# Fitting an antibody Fv to a mixed charged and aromatic site on a phage VRR-NUC protein

A surface that mixes charged and hydrophobic groups poses a double problem for a binder, which must cover the nonpolar parts while replacing the water it strips from the polar ones. The site considered here, on a VRR-NUC domain containing protein from an uncultured Caudovirales phage, is of this kind, with acidic, basic and aromatic side chains lying close together.

Target sequence: MNVKTFKKTYKKSVPKPKNAPESEANQQEIVIKYLRLAYPHALYCASAGGMRTSYLQAIKMKRTGYVKGFPDLFIYEPNQDYHGLAIEMKKEKKGVASPEQKSWQEQLRNRGYASYICKGSEEAIKVIDEYFNS

Starting Fv: VH: QVKLVESGGGVVQPGRSLRLSCEASGFRVLLHYLHWVRQAPGKGLEWVAVITDVAGDTYYADSVKGRFTISRDNSKNTVFMQMDSLRAEDTAVYYCHRAIDSDEIVKFYWGQGTLVTVSS VL: DIQMTQSPSTLSASVGDRVTITCRASQFISNSLAWYQQKPGKAPKLLIYKASNLYSGVPSRFSGSGSETHFTLTISSLQPDDVATYYCQEYYSYPLTFGQGTKVEIK

The two are predicted to dock like this:
Amino acid sequence: MNVKTFKKTYKKSVPKPKNAPESEANQQEIVIKYLRLAYPHALYCASAGGMRTSYLQAIKMKRTGYVKGFPDLFIYEPNQDYHGLAIEMKKEKKGVASPEQKSWQEQLRNRGYASYICKGSEEAIKVIDEYFNS
Amino acid sequence: QVKLVESGGGVVQPGRSLRLSCEASGFRVLLHYLHWVRQAPGKGLEWVAVITDVAGDTYYADSVKGRFTISRDNSKNTVFMQMDSLRAEDTAVYYCHRAIDSDEIVKFYWGQGTLVTVSS
Amino acid sequence: DIQMTQSPSTLSASVGDRVTITCRASQFISNSLAWYQQKPGKAPKLLIYKASNLYSGVPSRFSGSGSETHFTLTISSLQPDDVATYYCQEYYSYPLTFGQGTKVEIK
Repeated sequence: MNVKTFKKTYKKSVPKPKNAPESEANQQEIVIKYLRLAYPHALYCASAGGMRTSYLQAIKMKRTGYVKGFPDLFIYEPNQDYHGLAIEMKKEKKGVASPEQKSWQEQLRNRGYASYICKGSEEAIKVIDEYFNS
Repeated sequence: QVKLVESGGGVVQPGRSLRLSCEASGFRVLLHYLHWVRQAPGKGLEWVAVITDVAGDTYYADSVKGRFTISRDNSKNTVFMQMDSLRAEDTAVYYCHRAIDSDEIVKFYWGQGTLVTVSS
Repeated sequence: DIQMTQSPSTLSASVGDRVTITCRASQFISNSLAWYQQKPGKAPKLLIYKASNLYSGVPSRFSGSGSETHFTLTISSLQPDDVATYYCQEYYSYPLTFGQGTKVEIK
């Protein structure tokens, strides 16, 4: 299934949010739906680190091991070059990685993981396809 | 299985343009940094340009800024270098090169090179 | 921009000699330095990355050392197959730069 066909099918099956035309969360939802359809046996997990939290909950997350800037999506499937794939989701036109996110990217790459900043769902889906076809 | 093949070199007059191509096989150009490195006859190596992985940022040597443009077409798995306003000092063999991905995983590939000669 | 200065420009030695090539960066480059070997008419071959890490398949007589701004490539016992031109390259920041090269010859 190619990216354009998938996005057309996805739009038919998912109601448009009232107030969020193309948020990072909406873009990530598209990517996850694609991943489940195209690579149903792939092991992955999304990070909850970007979700709004209370002050006390944020302290508990740090105490239990969360590190600021951890990638939005991690795919635990190796390819010929890398041990796994980390994806940081950004809006199609204005996404900029924070210093913490760039530090995670560098450190992951230095440990043999692929790590990419993807602007929008189409780019992320392309990267996932290229990764599994490497 | 990894292969890089450059093409598009030739003999041109100063002020003219050429477009170099680097076709990759055995890996995807979207996922890796690709560089152009040149070597004038009898001279040393000179780094020329890079296009980064997914982000697609580009950087250039000062000697070529404003005249050379690196780009890629992911559907053809190919990196290009458009060379405008060519000068005699641009005469060189041009190599396409996949550099070190990280300090932990090192994979290193060069193409065979393509000759560009700029002369009157 | 970073300037990379190699010395000597040409080096002549006998088989079995210990050979040392130096490379100096005009600015701090941490250990982001590679050494290449190039024979005439051929593409360069990577020898050393991260200043001191030996690339796969490179003979153990090659070694690299140094950090920050001063780097050394050493051939512990020169062999006829080592006749080549050697380049350092920094990959710390763009634009990337090579040293001017060191031609190694057998006496």

All structures and outcomes below are predictions from a structural model, plausible but untested by experiment. Residues are numbered sequentially along each chain, without an antibody numbering scheme. Binder residues are labelled heavy or light, and each round mutates the incumbent, the best design so far.

At the start, the heavy chain forms the interface. CDR-H1 and CDR-H2 cover the target's strand residue Tyr116 and the helix from Glu123 to Tyr131. CDR-H3 reaches another helix at Arg109 to Arg111 and shares the Gln80 to Tyr82 stretch of loop with CDR-H1.

## 1. Heavy L31Y/S102T

Heavy Leu31, in CDR-H1, makes a backbone hydrogen bond to target Tyr116 and lies against Tyr116, Val127, Glu130 and Tyr131. Heavy Ser102, in CDR-H3, hydrogen-bonds to the backbone of target Arg109 and touches Asn110. The L31Y/S102T change is predicted to hurt binding.

The variant cannot be placed reliably on the target. Both replacements add bulk and may crowd the interface, but their effects cannot be separated.

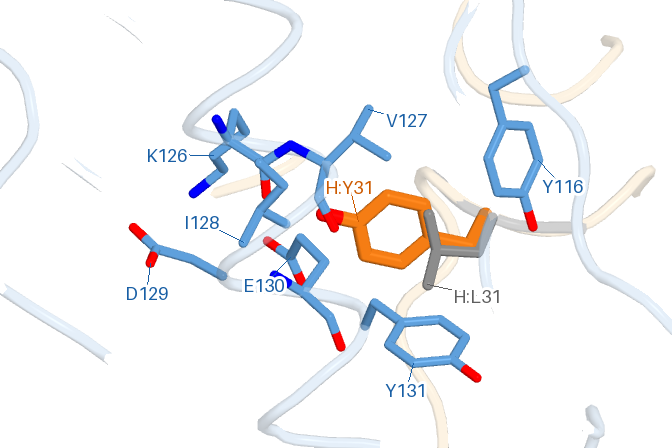
Heavy L31Y, overlaid on the earlier pose near target Tyr116, Val127, Glu130 and Tyr131, with the old side chain gray, the new one orange and target residues blue. These views use one predicted model apiece and draw its polar contacts as dashes; the text goes by what most predictions agree on, which may be fewer bonds.

## 2. Heavy E104D

Heavy Glu104, in CDR-H3, rests against target Arg111. Applied to this binder, E104D is predicted to be detrimental to binding.

No dependable binding geometry emerges. Aspartate keeps the charge but is a methylene shorter, so it may reach the arginine less easily in this loop.

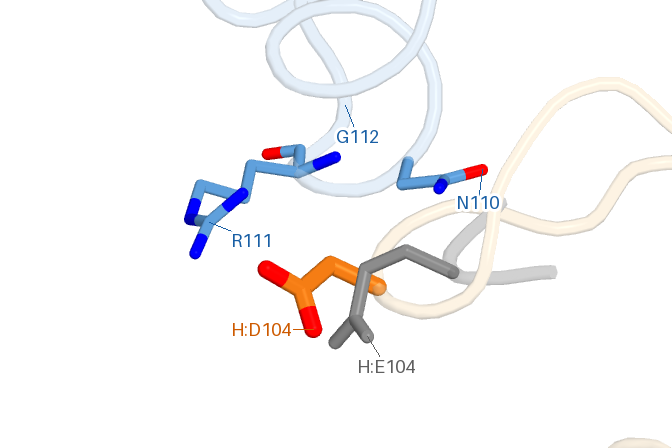
Heavy E104D beside target Asn110, Arg111 and Gly112.

## 3. Heavy D53E/E104S

Heavy Asp53, in CDR-H2, forms a salt bridge with target Arg109 and contacts Tyr116, while heavy Glu104 again starts against Arg111. It would seem from the model that D53E/E104S leaves affinity lower.

The pose is uncertain. Lengthening one acid could disturb its salt bridge, and removing the other could weaken attraction to the basic helix. Either might be responsible.

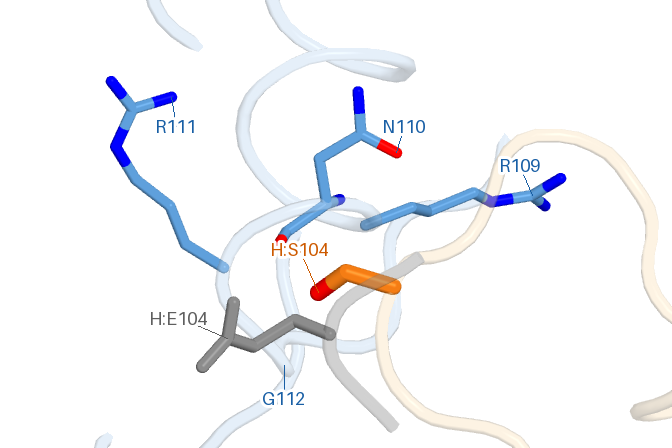
Heavy E104S, superimposed on the earlier pose, with target Arg109 to Gly112.

## 4. Heavy D103H/E104D

In CDR-H3, heavy Asp103 only grazes target Asn110, and heavy Glu104 leans on Arg111. In comparison to the incumbent, the binder carrying D103H/E104D shows a predicted gain in affinity, and both mutations are carried forward.

Heavy His103 brushes target Arg109 and Asn110, and heavy Asp104 brushes Asn110, contacts too faint to explain the gain. Since E104D alone loses ground, the histidine appears to make the difference, at least with aspartate as its neighbour. It may relieve repulsion between the loop's clustered acids.

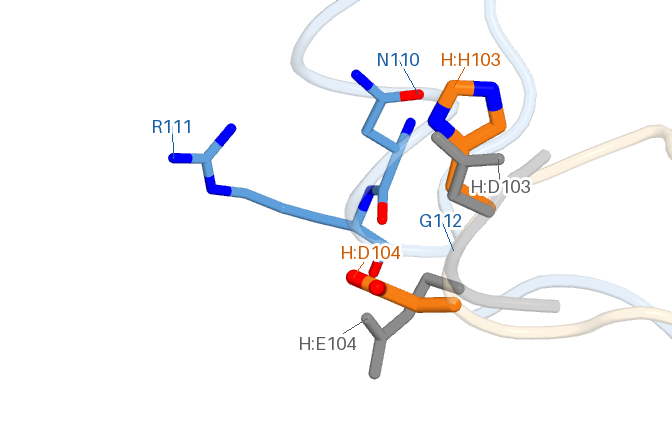
Heavy D103H and E104D with target Asn110, Arg111 and Gly112.

## 5. Heavy V54I

Heavy Val54, in CDR-H2, nestles among target Tyr116, Glu123 and Val127. Carrying V54I, the binder is expected to attach much less firmly, and the incumbent stands.

The model finds no convincing placement. Isoleucine adds only one carbon, which suggests that valine already fills the space between strand and helix.

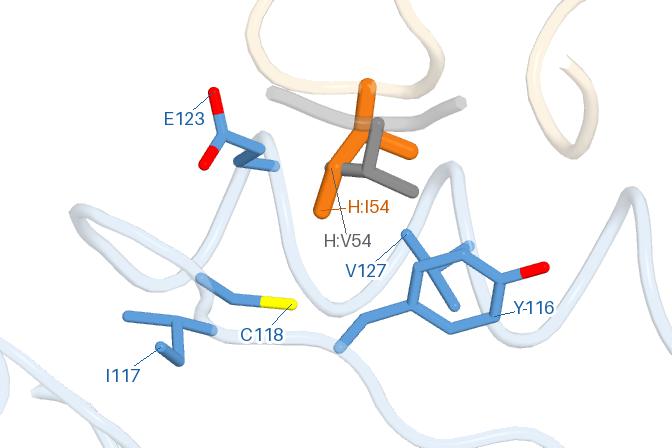
Heavy V54I among target Tyr116, Glu123 and Val127.

## 6. Heavy L31V/S102E

Heavy Leu31 retains its backbone bond to target Tyr116 and its packing with Tyr116, Glu130 and Tyr131. Heavy Ser102 now only skims Arg109 and Asn110. Where L31V/S102E is made, predicted affinity falls steeply.

The complex is poorly defined. Valine may be too short to reach the tyrosines, or glutamate too large for the serine's place, and the paired mutations leave the question open.

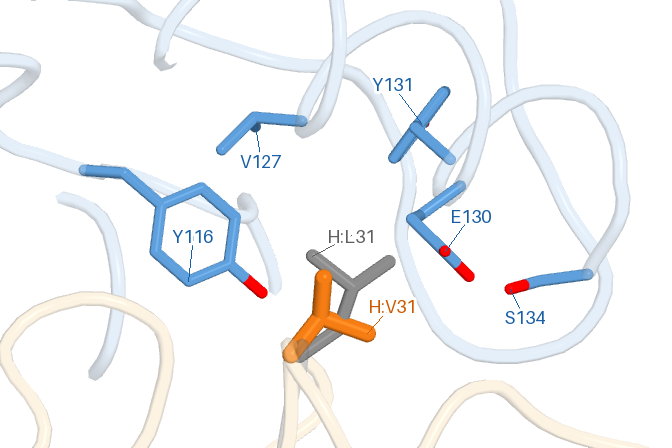
Heavy L31V, laid onto the earlier pose, near target Tyr116, Val127, Glu130 and Tyr131.

## 7. Light Y55H

Light Tyr55, in CDR-L2, has no persistent contact with the target. The Y55H change is predicted to help binding and joins the incumbent.

Light His55 also stays clear of the target, so the contacts offer no explanation. An indirect effect on the neighbouring heavy-chain loop is possible.

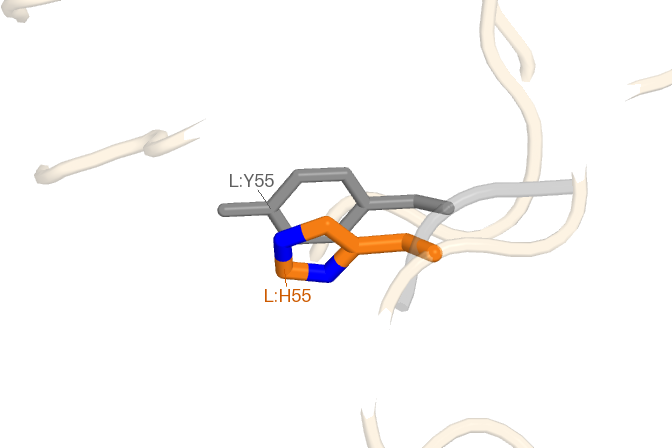
Light Y55H, with no target residue near enough to be drawn.

## 8. Heavy H103R

Heavy His103 now forms a backbone-to-backbone hydrogen bond with target Asn110 and lies against Arg111. Applied to this binder, H103R is predicted to be beneficial, and it is retained.

Heavy Arg103 keeps both contacts, despite bringing a positive charge near target Arg111. The pose shifts, so that heavy Ser102 settles on Asn110 and heavy Ile105 on His83. Arginine side chains can stack together, and better packing along the loop may outweigh the repulsion.

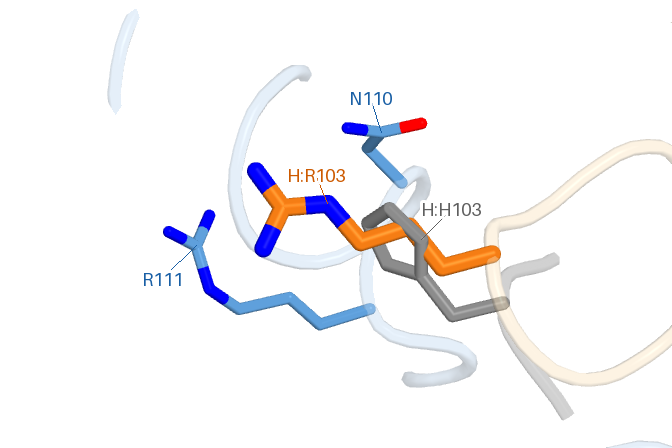
Heavy H103R next to target Asn110 and Arg111.

## 9. Heavy K107D

Heavy Lys107, in CDR-H3, hydrogen-bonds to the backbone of target Gln80 and forms a salt bridge with Asp81. It would seem that K107D leaves predicted affinity far lower.

No trustworthy pose remains. The likely cause is charge reversal: aspartate cannot donate the hydrogen bond and would repel target Asp81.

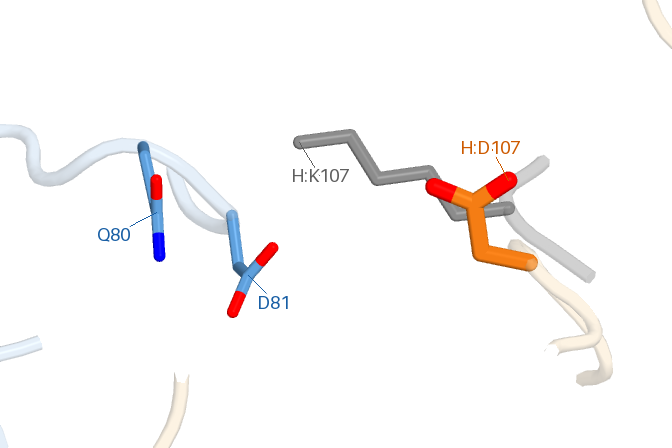
Heavy K107D beside target Gln80 and Asp81.

## 10. Heavy D101E

Heavy Asp101 lies in CDR-H3 but makes no lasting contact with the target. In comparison to the incumbent, the binder carrying D101E shows a gain in computed affinity, and takes its place.

Heavy Glu101 is equally detached from the target, leaving the gain unexplained by contacts. The longer side chain might suit the loop's own conformation.

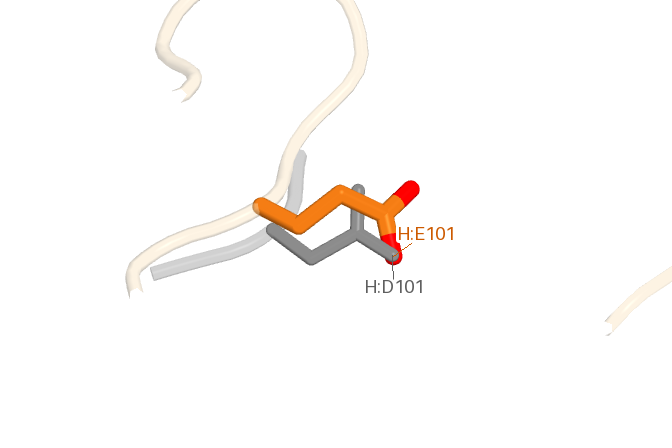
Heavy D101E, with no target residue within drawing range.

## 11. Heavy R103H

Heavy Arg103 is bonded through its backbone to target Asn110 and rests against the like-charged Arg111. Carrying R103H, the binder is predicted to attach far less firmly, so arginine stays.

Heavy His103 preserves the backbone bond but packs against Asn110 in place of Arg111, while heavy Ile105 gains contact with Tyr82. Together with round 8, this suggests that arginine's long side chain fits this helix end better, since both residues supply the backbone bond.

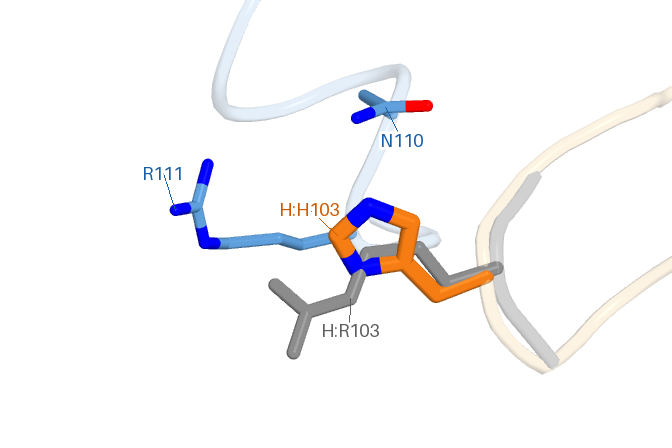
Heavy R103H with target Asn110 and Arg111.

## 12. Heavy D53E

Heavy Asp53 still pairs with target Arg109 and touches Tyr116. Where D53E is made alone, modelled affinity drops sharply.

Heavy Glu53 keeps both interactions. Heavy Leu31 even regains target Val127, and light Lys50 hydrogen-bonds to Asn110, so the contacts do not account for the loss. The longer acid may hold the salt bridge only under strain, which would also fit round 3.

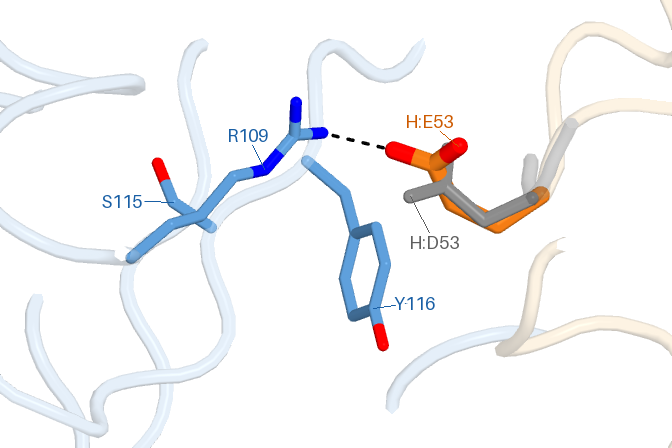
Heavy D53E near target Arg109, Ser115 and Tyr116.

## 13. Heavy L31R

Heavy Leu31 sits against target Tyr116, Glu130 and Tyr131, with its backbone bonded to Tyr116. The L31R change is predicted to hurt binding severely.

The variant has no well-determined pose. Although target Glu130 is nearby, a long, charged side chain probably fits badly between the tyrosines. All the variants tried at this position are consistent with a preference for leucine's size and shape, though only this one isolates it.

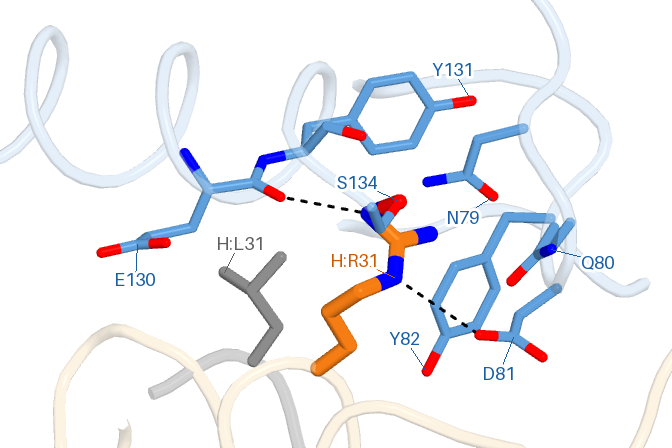
Heavy L31R with target Asn79 to Tyr82, Glu130, Tyr131 and Ser134.

## 14. Heavy I100Y/light Y91R

Heavy Ile100, in CDR-H3, touches target Asp81, whereas light Tyr91, in CDR-L3, has no stable target contact. Applied to this binder, I100Y/Y91R is predicted to be beneficial, and both mutations are kept.

Heavy Tyr100 packs against target Tyr82 and Arg109 and hydrogen-bonds to the Arg109 backbone. Elsewhere, heavy Tyr33 gains a hydrogen bond to Arg109, light Lys50 gains one to Asn110, and heavy Ile105 meets Tyr82. A ring with a hydroxyl plausibly suits this partly aromatic, partly polar spot. Light Arg91 remains away from the target, but an indirect contribution cannot be excluded.

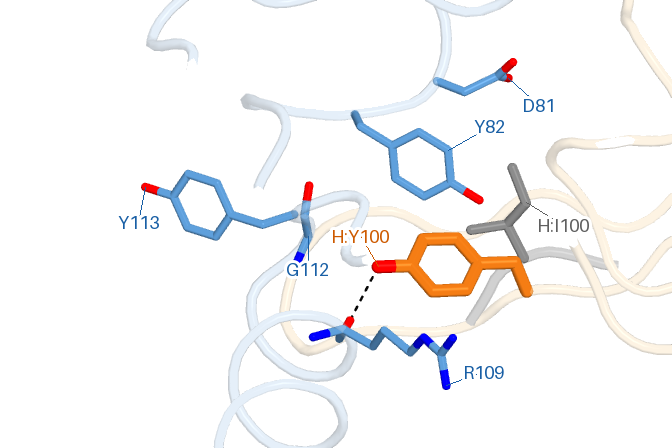
Heavy I100Y among target Asp81, Tyr82, Arg109, Gly112 and Tyr113.

## The resulting design

The best design overall carries heavy I100Y/D101E/D103R/E104D and light Y55H/Y91R. It is predicted to bind far better than the starting Fv, and its interface is modelled with confidence.

Final Fv: VH: QVKLVESGGGVVQPGRSLRLSCEASGFRVLLHYLHWVRQAPGKGLEWVAVITDVAGDTYYADSVKGRFTISRDNSKNTVFMQMDSLRAEDTAVYYCHRAYESRDIVKFYWGQGTLVTVSS VL: DIQMTQSPSTLSASVGDRVTITCRASQFISNSLAWYQQKPGKAPKLLIYKASNLHSGVPSRFSGSGSETHFTLTISSLQPDDVATYYCQERYSYPLTFGQGTKVEIK

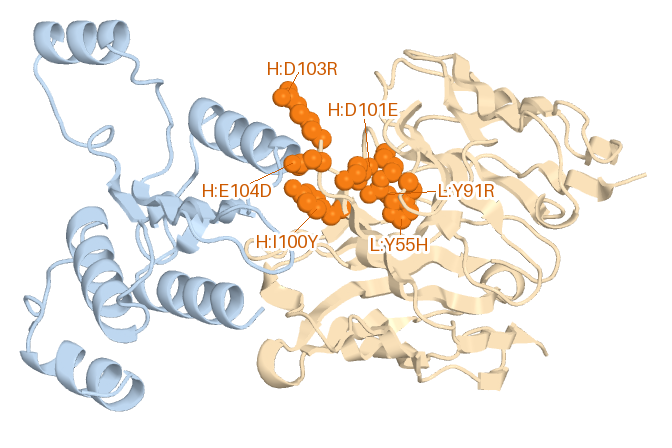
The whole final complex, with the target pale blue, the binder pale orange and side chains that differ from the start as orange spheres.

## What the target asks of a binder

At the surface around target Tyr116, the predictions favor closely fitted aliphatic residues: leucine at heavy 31 and valine at heavy 54. They also favor complementary charges, with a short acid at heavy 53 for Arg109 and lysine at heavy 107 for Asp81. Heavy Arg98 and Arg28 form further salt bridges to Asp81 and Glu130, and heavy His32 hydrogen-bonds to Asp81 and Tyr82, though none of these positions is varied.

The predicted gains at the interface lie in CDR-H3. Arginine is favored at heavy 103, against target Asn110 and Arg111, alongside heavy Asp104, which ends up hydrogen-bonded to His83. Tyrosine at heavy 100 appears to suit the space between Tyr82 and Arg109, although it is tested only together with light Arg91. Light His55 and heavy Glu101 are favored without steadily touching the target.

The predictions argue against a charged residue at heavy 31, an acid at heavy 107, and even one extra carbon at heavy 53 or 54.